# Designing a nanobody against a DUF2267 domain-containing protein

The target is a DUF2267 domain-containing protein from Patescibacteria bacterium.

Target sequence: MSTSGTPLEKIIDALELDQLPADEQEEIMSDIGALIFQSTMMNLMQVMDPETKEEFGKMVESDASEDEVSAFISSRVPNSDTIVQSTIDEMVDDILAVTGPVAA

Starting nanobody, numbered sequentially along the chain: EVQLLESGGGLVQPGGSLRLSCAASGRIFIIVDMAWFRQAPGKERELVSEITIDGSTNYADSVKGRFTISRDNSKNTLYLQMNSLKPEDTAVYYCNAIALDFDYFGEYWGQGTLVTVSS

The predicted pose of the binder on its target:
């Protein structure tokens, strides 16, 4: 079975996070999570029509739950699953490119 | 925090079928990857099958053609249809998810559901 593998495993390996103290690893994964969230939001909003984009922005600003945001995206953004997948794949590729030529 | 709860395990005869379910709940923005793993007594946990958010699948060789993974993204639920079960499929089956909440990207595991294939 190939395990080369999940986006999470690729990030941990590329940044050597498993070698860090647990609190440092958690801080870095939190920073990465925030970046992935922001990139995903940006890419999803680019395909929304103006009314949907405005409605979405208000929802996020009003502290809507993650479930509410997820449901909005799945119902209102066609191909959202593909966009999410490609955003995460691009983020992993960017991390690998930065760590591969220089650090590895 | 994401919580995963498996169901559908049980005792079945060789050649039989079972369908496992895994419901994800909690604070979830997006579940990226979901997978089934299994651990037989005295063995290491092994990947059975995995599925991405956009539907791409992968299967361990030992289960190809017999097991089918699927997910319902609107319900954050993962399924495993297990057909033509064999005694070597006996194991605790675990649900696994890679999920993003608003500011954390992490891996989550369920408690497991026992599948026993015995004549």
């Amino acid at each position: 079975m190939s395990t080369s593998g999940t986006p999470l495993e690729k990030i941990i390996d590329a940044l050597e996070l498993d070698q860090l103290p647990a609190d440092e690893q958690e801080e870095i994964m939190s920073d990465i999570g925030a970046l992935i969230f922001q990139s995903t939001m940006m890419n999803l909003m680019q395909v929304m029509d103006p009314e949907t984009k405005e409605e979405f922005g208000k929802m996020v600003e009003s502290d809507a739950s993650e479930d509410e945001v997820s449901a909005f995206i799945s119902s209102r953004v066609p191909n959202s699953d593909t966009i999410v997948q490609s955003t995460i794949d691009e983020m992993v590729d960017d991390i690998l490119a930065v760590t591969g030529p220089v650090a590895a | 925090e994401v919580q995963l709860l498996e169901s559908g395990g049980g005792l079945v005869q060789p050649g039989g079928s079972l369908r496992l379910s895994c419901a994800a709940s909690g604070r979830i923005f997006i579940i990226v990857d979901m997978a089934w793993f299994r651990q037989a007594p005295g063995k290491e946990r092994e990947l059975v099958s995995e599925i991405t958010i956009d539907g791409s699948t992968n299967y361990a060789d030992s289960v190809k053609g017999r097991f089918t993974i699927s997910r319902d993204n609107s319900k954050n639920t993962l399924y495993l249809q297990m057909n033509s079960l064999k005694p070597e499929d006996t194991a605790v089956y675990y649900c696994n998810a890679i999920a993003l909440d608003f500011d954390y990207f992490g891996e989550y595991w369920g408690q497991g559901t026992l599948v026993t294939v015995s004549s």

Every structure and outcome here is a prediction, with no binding measurements behind it.

## Step 1: I30R

Q: In the binder's CDR1, I30 rests against target V84. What does arginine do here?

A: I30R outperforms the starting design in silico and is kept. R30 retains the V84 contact, hydrogen-bonds to target S70, S74 and S80, and forms a salt bridge with D81. Its long, charged side chain probably exploits polar groups that isoleucine cannot.

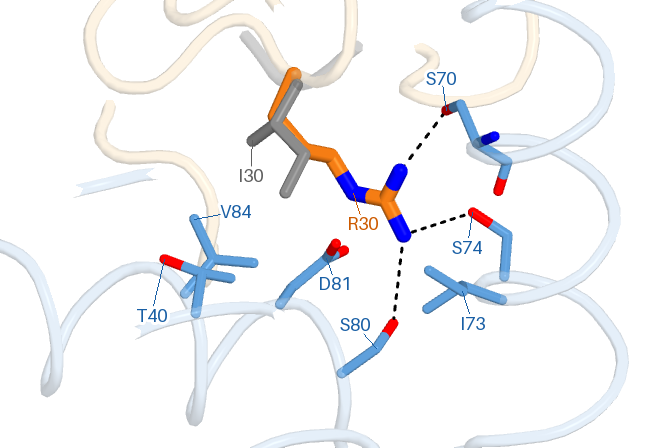
I30R near target S70, S74, S80, D81 and V84, with the old side chain gray, the new one orange and target residues blue. In every panel, a dashed line is a polar contact in that particular model; only those that persist from model to model count as bonds in the text.

## Step 2: D103F

Q: Binder D103, in CDR3, makes a backbone hydrogen bond to target S30. How does phenylalanine compare?

A: It performs about equally in silico and is not adopted. The bond persists, plausibly because it does not depend on the side chain.

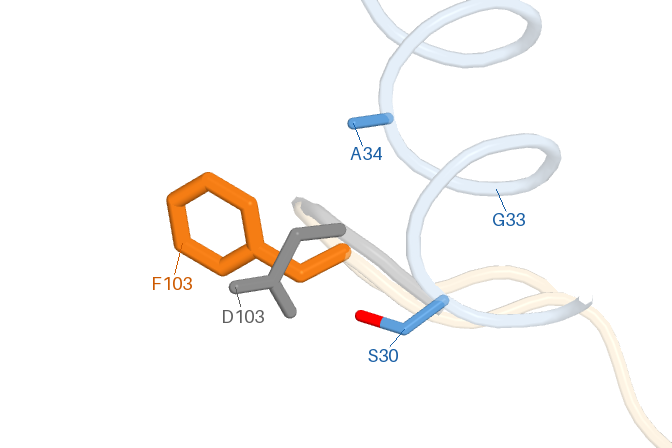
D103F with target S30, G33 and A34.

## Step 3: F105N

Q: The binder's CDR3 residue F105 nestles among target P7, L8, I11, M29, I36 and I88. What follows from F105N?

A: The variant is expected to be a weaker binder than the best design so far. N105 touches only target G33, and binder D103 and Y104 also lose contacts. A small amide seems ill suited to this hydrophobic pocket.

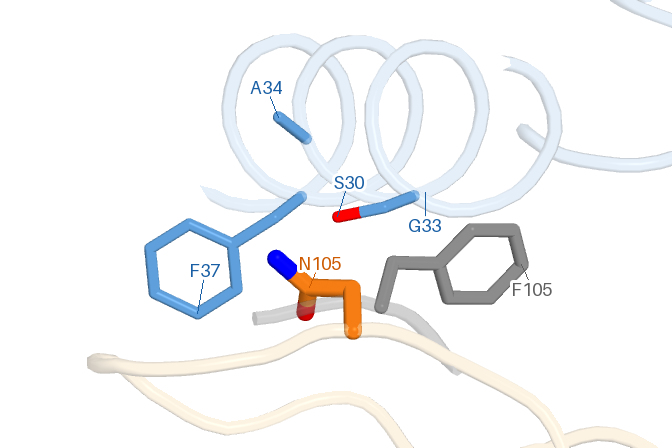
F105N near target S30, G33, A34 and F37, with the old binder laid onto the new pose.

## Step 4: I53Q and Y104V

Q: Binder I53 (CDR2) contacts target D81 and Q85, while binder Y104 (CDR3) lies against target E26, M29 and S30. What happens when both change?

A: The pair underperforms badly in silico. Q53 hydrogen-bonds to the backbone of target D81 but leaves Q85, and V104 trades tyrosine's partners for target G33 and A34. Either loss could matter, and this step cannot separate them.

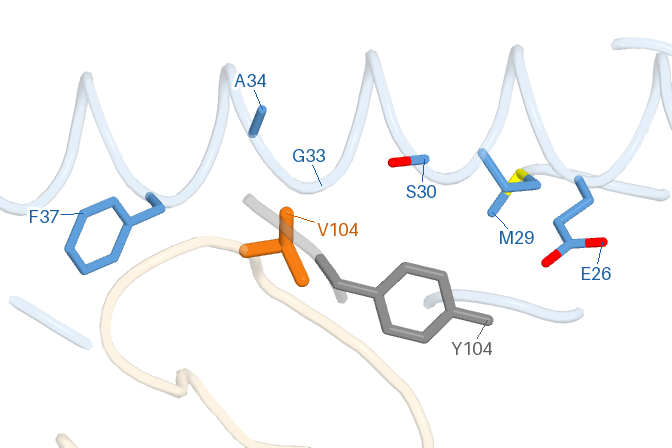
Y104V with target E26, M29, S30, G33 and A34.

## Step 5: I98Y

Q: At the base of the binder's CDR3, I98 touches target L8. How does tyrosine fare?

A: I98Y is expected to be a much weaker binder. Y98 hydrogen-bonds to target T6 and contacts T6, P7 and L8, but binder F29 loses target F37 and V69, and binder L100 shifts off target I36. The bulkier ring may gain local contacts by disturbing packing elsewhere.

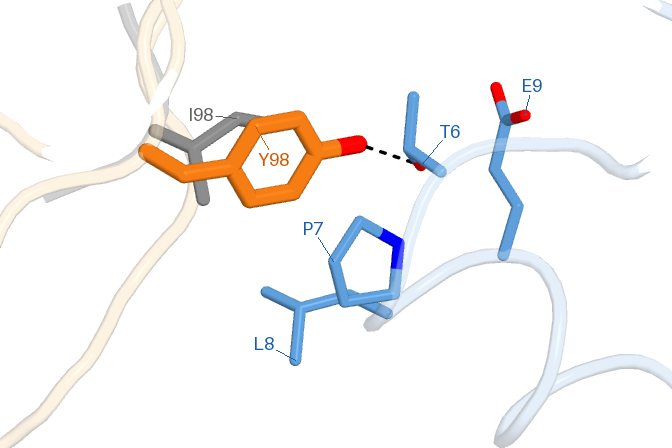
I98Y beside target T6, P7 and L8.

## Step 6: D54N

Q: Binder D54, in CDR2, only grazes target T82 and Q85. What is the effect of asparagine?

A: Predicted binding is essentially unchanged, so the best design so far stands. N54 touches target T82 and hydrogen-bonds to its side chain and backbone. Those bonds may merely replace bonds to water.

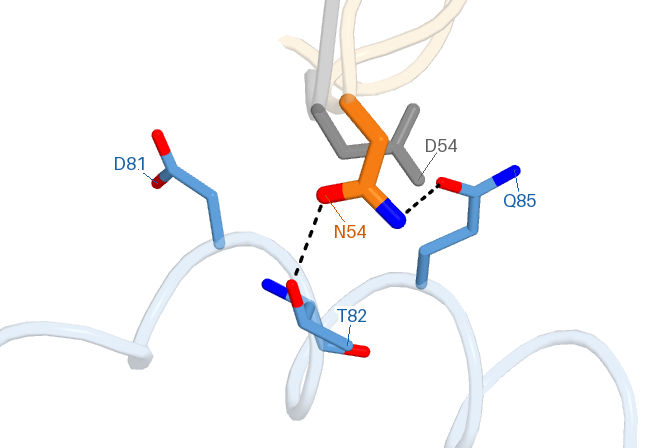
D54N with target D81, T82 and Q85.

## Step 7: D54V

Q: What if the same binder aspartate, skimming target T82 and Q85, becomes valine?

A: This mutation outperforms the best design so far in silico and joins I30R. V54 sits against target D81 and T82. Since asparagine also removes the charge without benefit, the gain likely involves compact nonpolar packing.

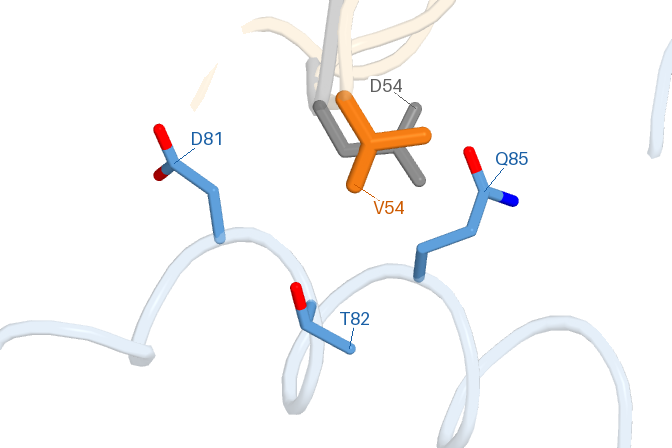
D54V with target D81, T82 and Q85.

## Step 8: L100S

Q: Binder L100, in CDR3, lies on a target helix at G33 and I36. What does serine do?

A: A far weaker binder is expected, and the variant cannot be placed reliably on the target. Glycine leaves a hollow on a helix surface, which leucine can presumably fill and small, polar serine cannot.

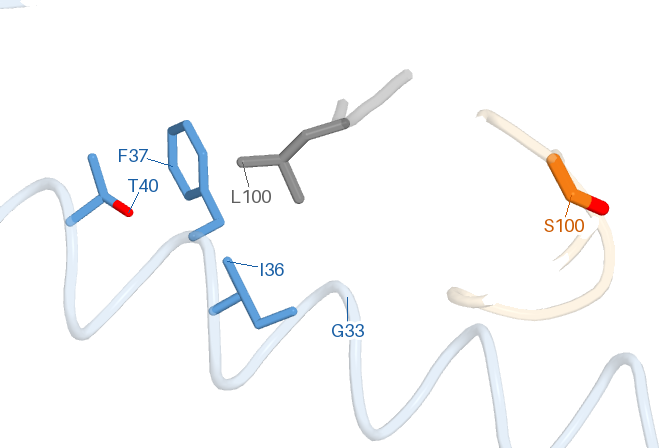
L100S near target G33, I36, F37 and T40, with the variant laid onto the earlier design's pose.

## Step 9: F105V

Q: Binder F105 occupies the pocket of target P7, L8, I11, M29, I36 and I88. How does valine compare?

A: F105V underperforms in silico. V105 keeps only I36 from the pocket and adds a backbone hydrogen bond with target G33. The pose shifts, and binder F29 loses target F37, T40 and V69. Together with F105N, this suggests the pocket needs size as well as hydrophobicity.

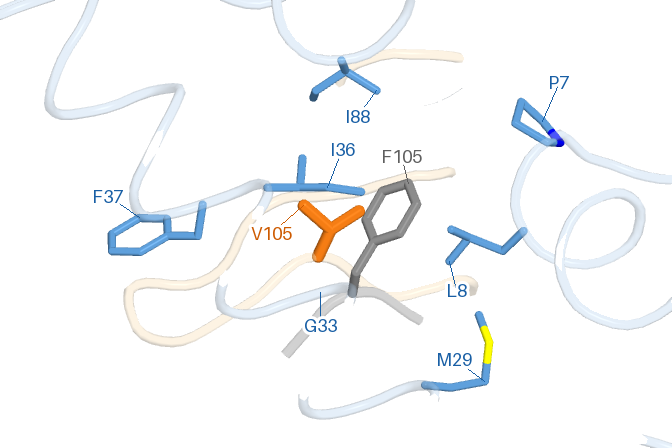
F105V with target P7, L8, M29, G33, I36 and I88.

## Step 10: Y104M

Q: Binder Y104 covers target E26, M29 and S30. What comes of methionine here?

A: The result is expected to be a weaker binder. M104 just brushes target G33, and binder F105 loses target M29. Like valine earlier, methionine leaves tyrosine's patch, which may call for a broad, flat ring.

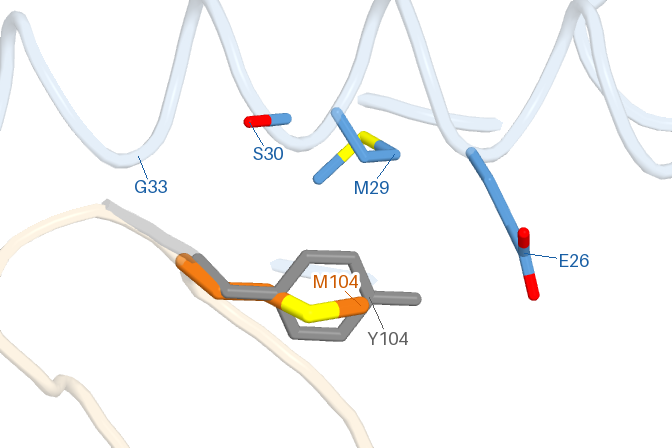
Y104M with target E26, M29, S30 and G33.

## Step 11: R27L

Q: In the binder's CDR1, R27 leans on target E66 and forms a salt bridge with it. How does leucine fare?

A: It underperforms severely in silico, and no dependable binding arrangement emerges. Leucine cannot pair with glutamate, so the missing positive charge is a plausible cause.

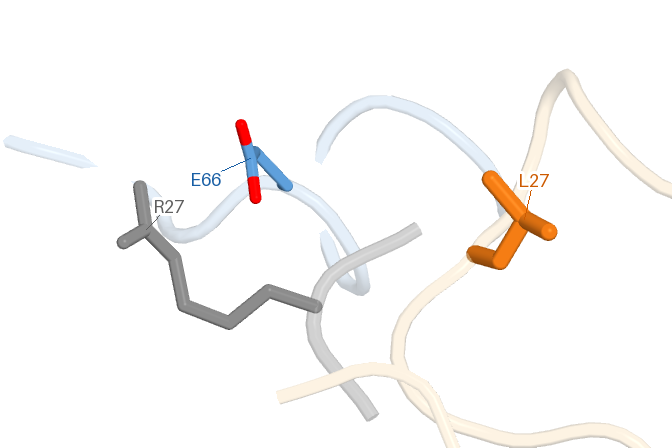
R27L near target E66, with the variant laid onto the earlier design's pose.

## Step 12: E50W

Q: Binder E50, in CDR2, makes only glancing contact with target T6. What does tryptophan change?

A: In silico, E50W underperforms the best design so far. W50 finds no consistent partner, and binder L100 loses target G33. The contacts do not establish why.

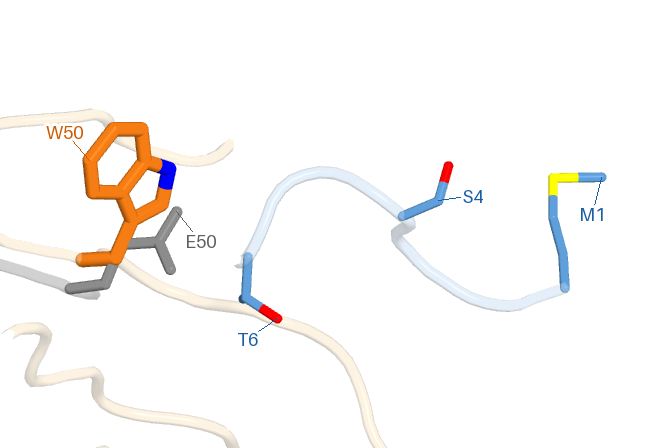
E50W near target M1, S4 and T6.

## Step 13: D33Y

Q: The binder's CDR1 residue D33 touches target T6. What happens with tyrosine?

A: The two designs come out about level in silico, and D33 stays. Y33 also touches T6, while binder F29 loses target T40. This spot appears to tolerate quite different side chains.

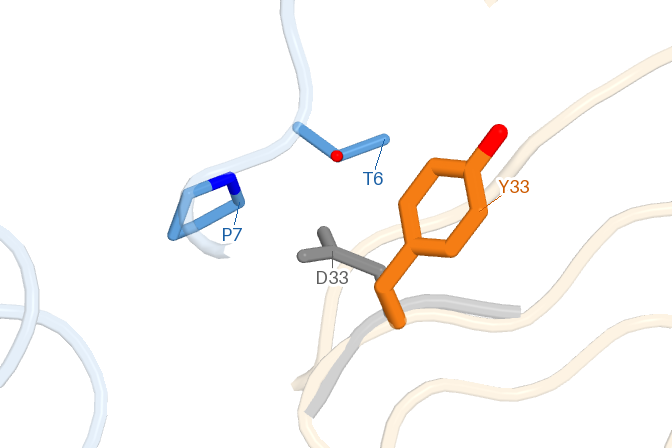
D33Y with target T6 and P7.

## Step 14: D33G and F102D

Q: Binder D33 touches target T6. Binder F102, in CDR3, contacts target F37, E66 and V69 and makes a backbone hydrogen bond to E66. What do glycine and aspartate do together?

A: The double mutant is expected to be a much weaker binder, and its position on the target is uncertain. F102D swaps a ring for a negative charge near E66, while D33G may loosen CDR1. Neither is tested alone, so the cause remains open.

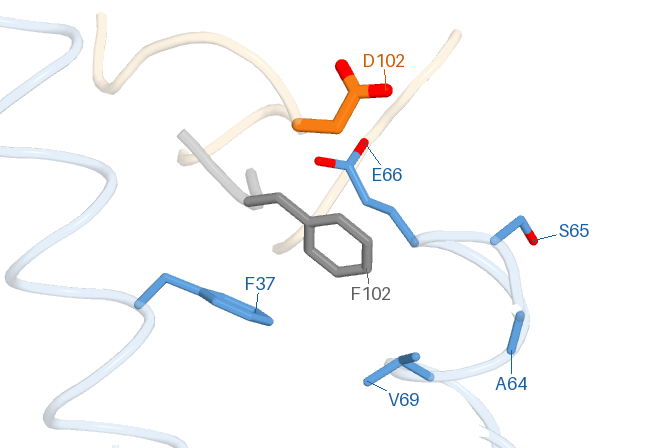
F102D near target F37, E66 and V69, with the variant laid onto the earlier design's pose.

## Step 15: I53H

Q: Binder I53 now sits against target D81, V84 and Q85. How does histidine compare?

A: I53H underperforms by a wide margin in silico. H53 hydrogen-bonds to target Q85 but loses V84. Binder N73 loses its hydrogen bond to target D81, and binder R30 its bond to the backbone of target S70. A polar ring probably fits here less well than an aliphatic chain.

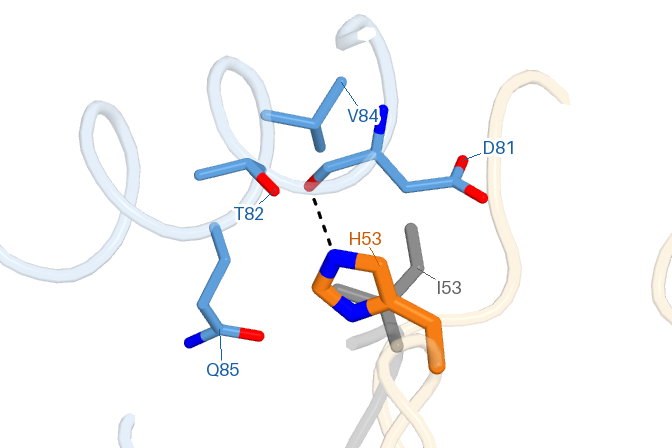
I53H with target D81, T82, V84 and Q85.

## Step 16: S56N and D101T

Q: Binder S56 (CDR2) has no regular target partner, and binder D101 (CDR3) presses against the like-charged target E66. What follows from changing both?

A: The combination is expected to be a stronger binder, and both mutations are carried forward. N56 also lacks a steady partner, T101 lightly touches target G33, F37 and E66, and binder R27 no longer packs against E66. Relief of charge repulsion is a plausible reason, though neither mutation is isolated.

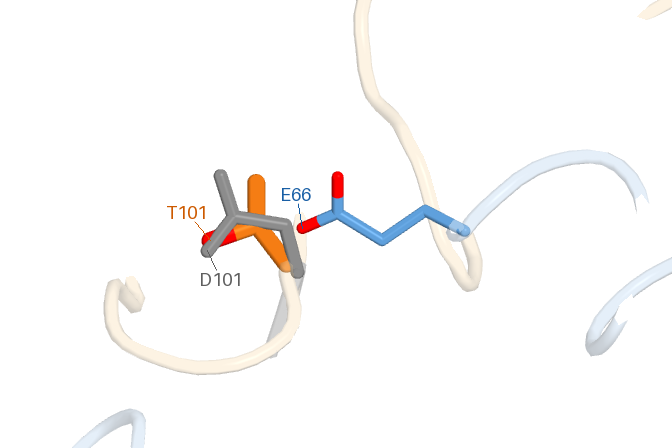
D101T beside target E66.

## Step 17: I53L

Q: Binder I53 contacts target D81, V84 and Q85. What does its isomer leucine do?

A: It roughly matches the best design so far in silico and is not retained. L53 loses Q85 but keeps D81 and V84. Unlike glutamine and histidine, it preserves the aliphatic character this site seems to prefer.

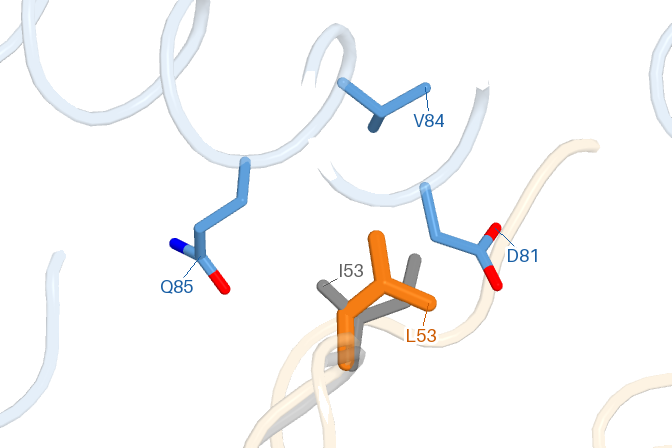
I53L with target D81, V84 and Q85.

## The final design

The best design overall carries I30R, D54V, S56N and D101T. It far outperforms the start in silico, and its interface is predicted with confidence.

Final sequence: EVQLLESGGGLVQPGGSLRLSCAASGRIFRIVDMAWFRQAPGKERELVSEITIVGNTNYADSVKGRFTISRDNSKNTLYLQMNSLKPEDTAVYYCNAIALTFDYFGEYWGQGTLVTVSS

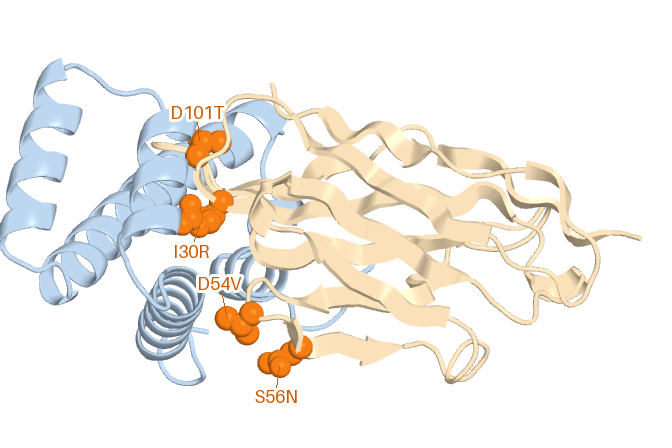
The final complex, with the target pale blue, the binder pale orange and side chains that differ from the start as orange spheres.

## What this target wants

The predictions favor large hydrophobic side chains against the target's helices. In the binder's CDR3, F105 fills the pocket around target L8, M29 and I36, Y104 covers target E26 to S30, and L100 lies over target G33. Binder F29 and F102 both meet target F37 and V69, although neither is mutated alone.

Near target D81, they favor arginine at binder position 30, isoleucine or leucine at 53, and valine at 54. Near target E66, they favor keeping binder R27 and, less certainly, a neutral residue at 101. Binder positions 33 and 103 each tolerate an aromatic replacement.

The predictions argue against smaller or non-aromatic residues at binder 104 and 105, serine at 100, histidine at 53, and bulky rings at 50 or 98. An added hydrogen bond is not enough when the surrounding packing suffers.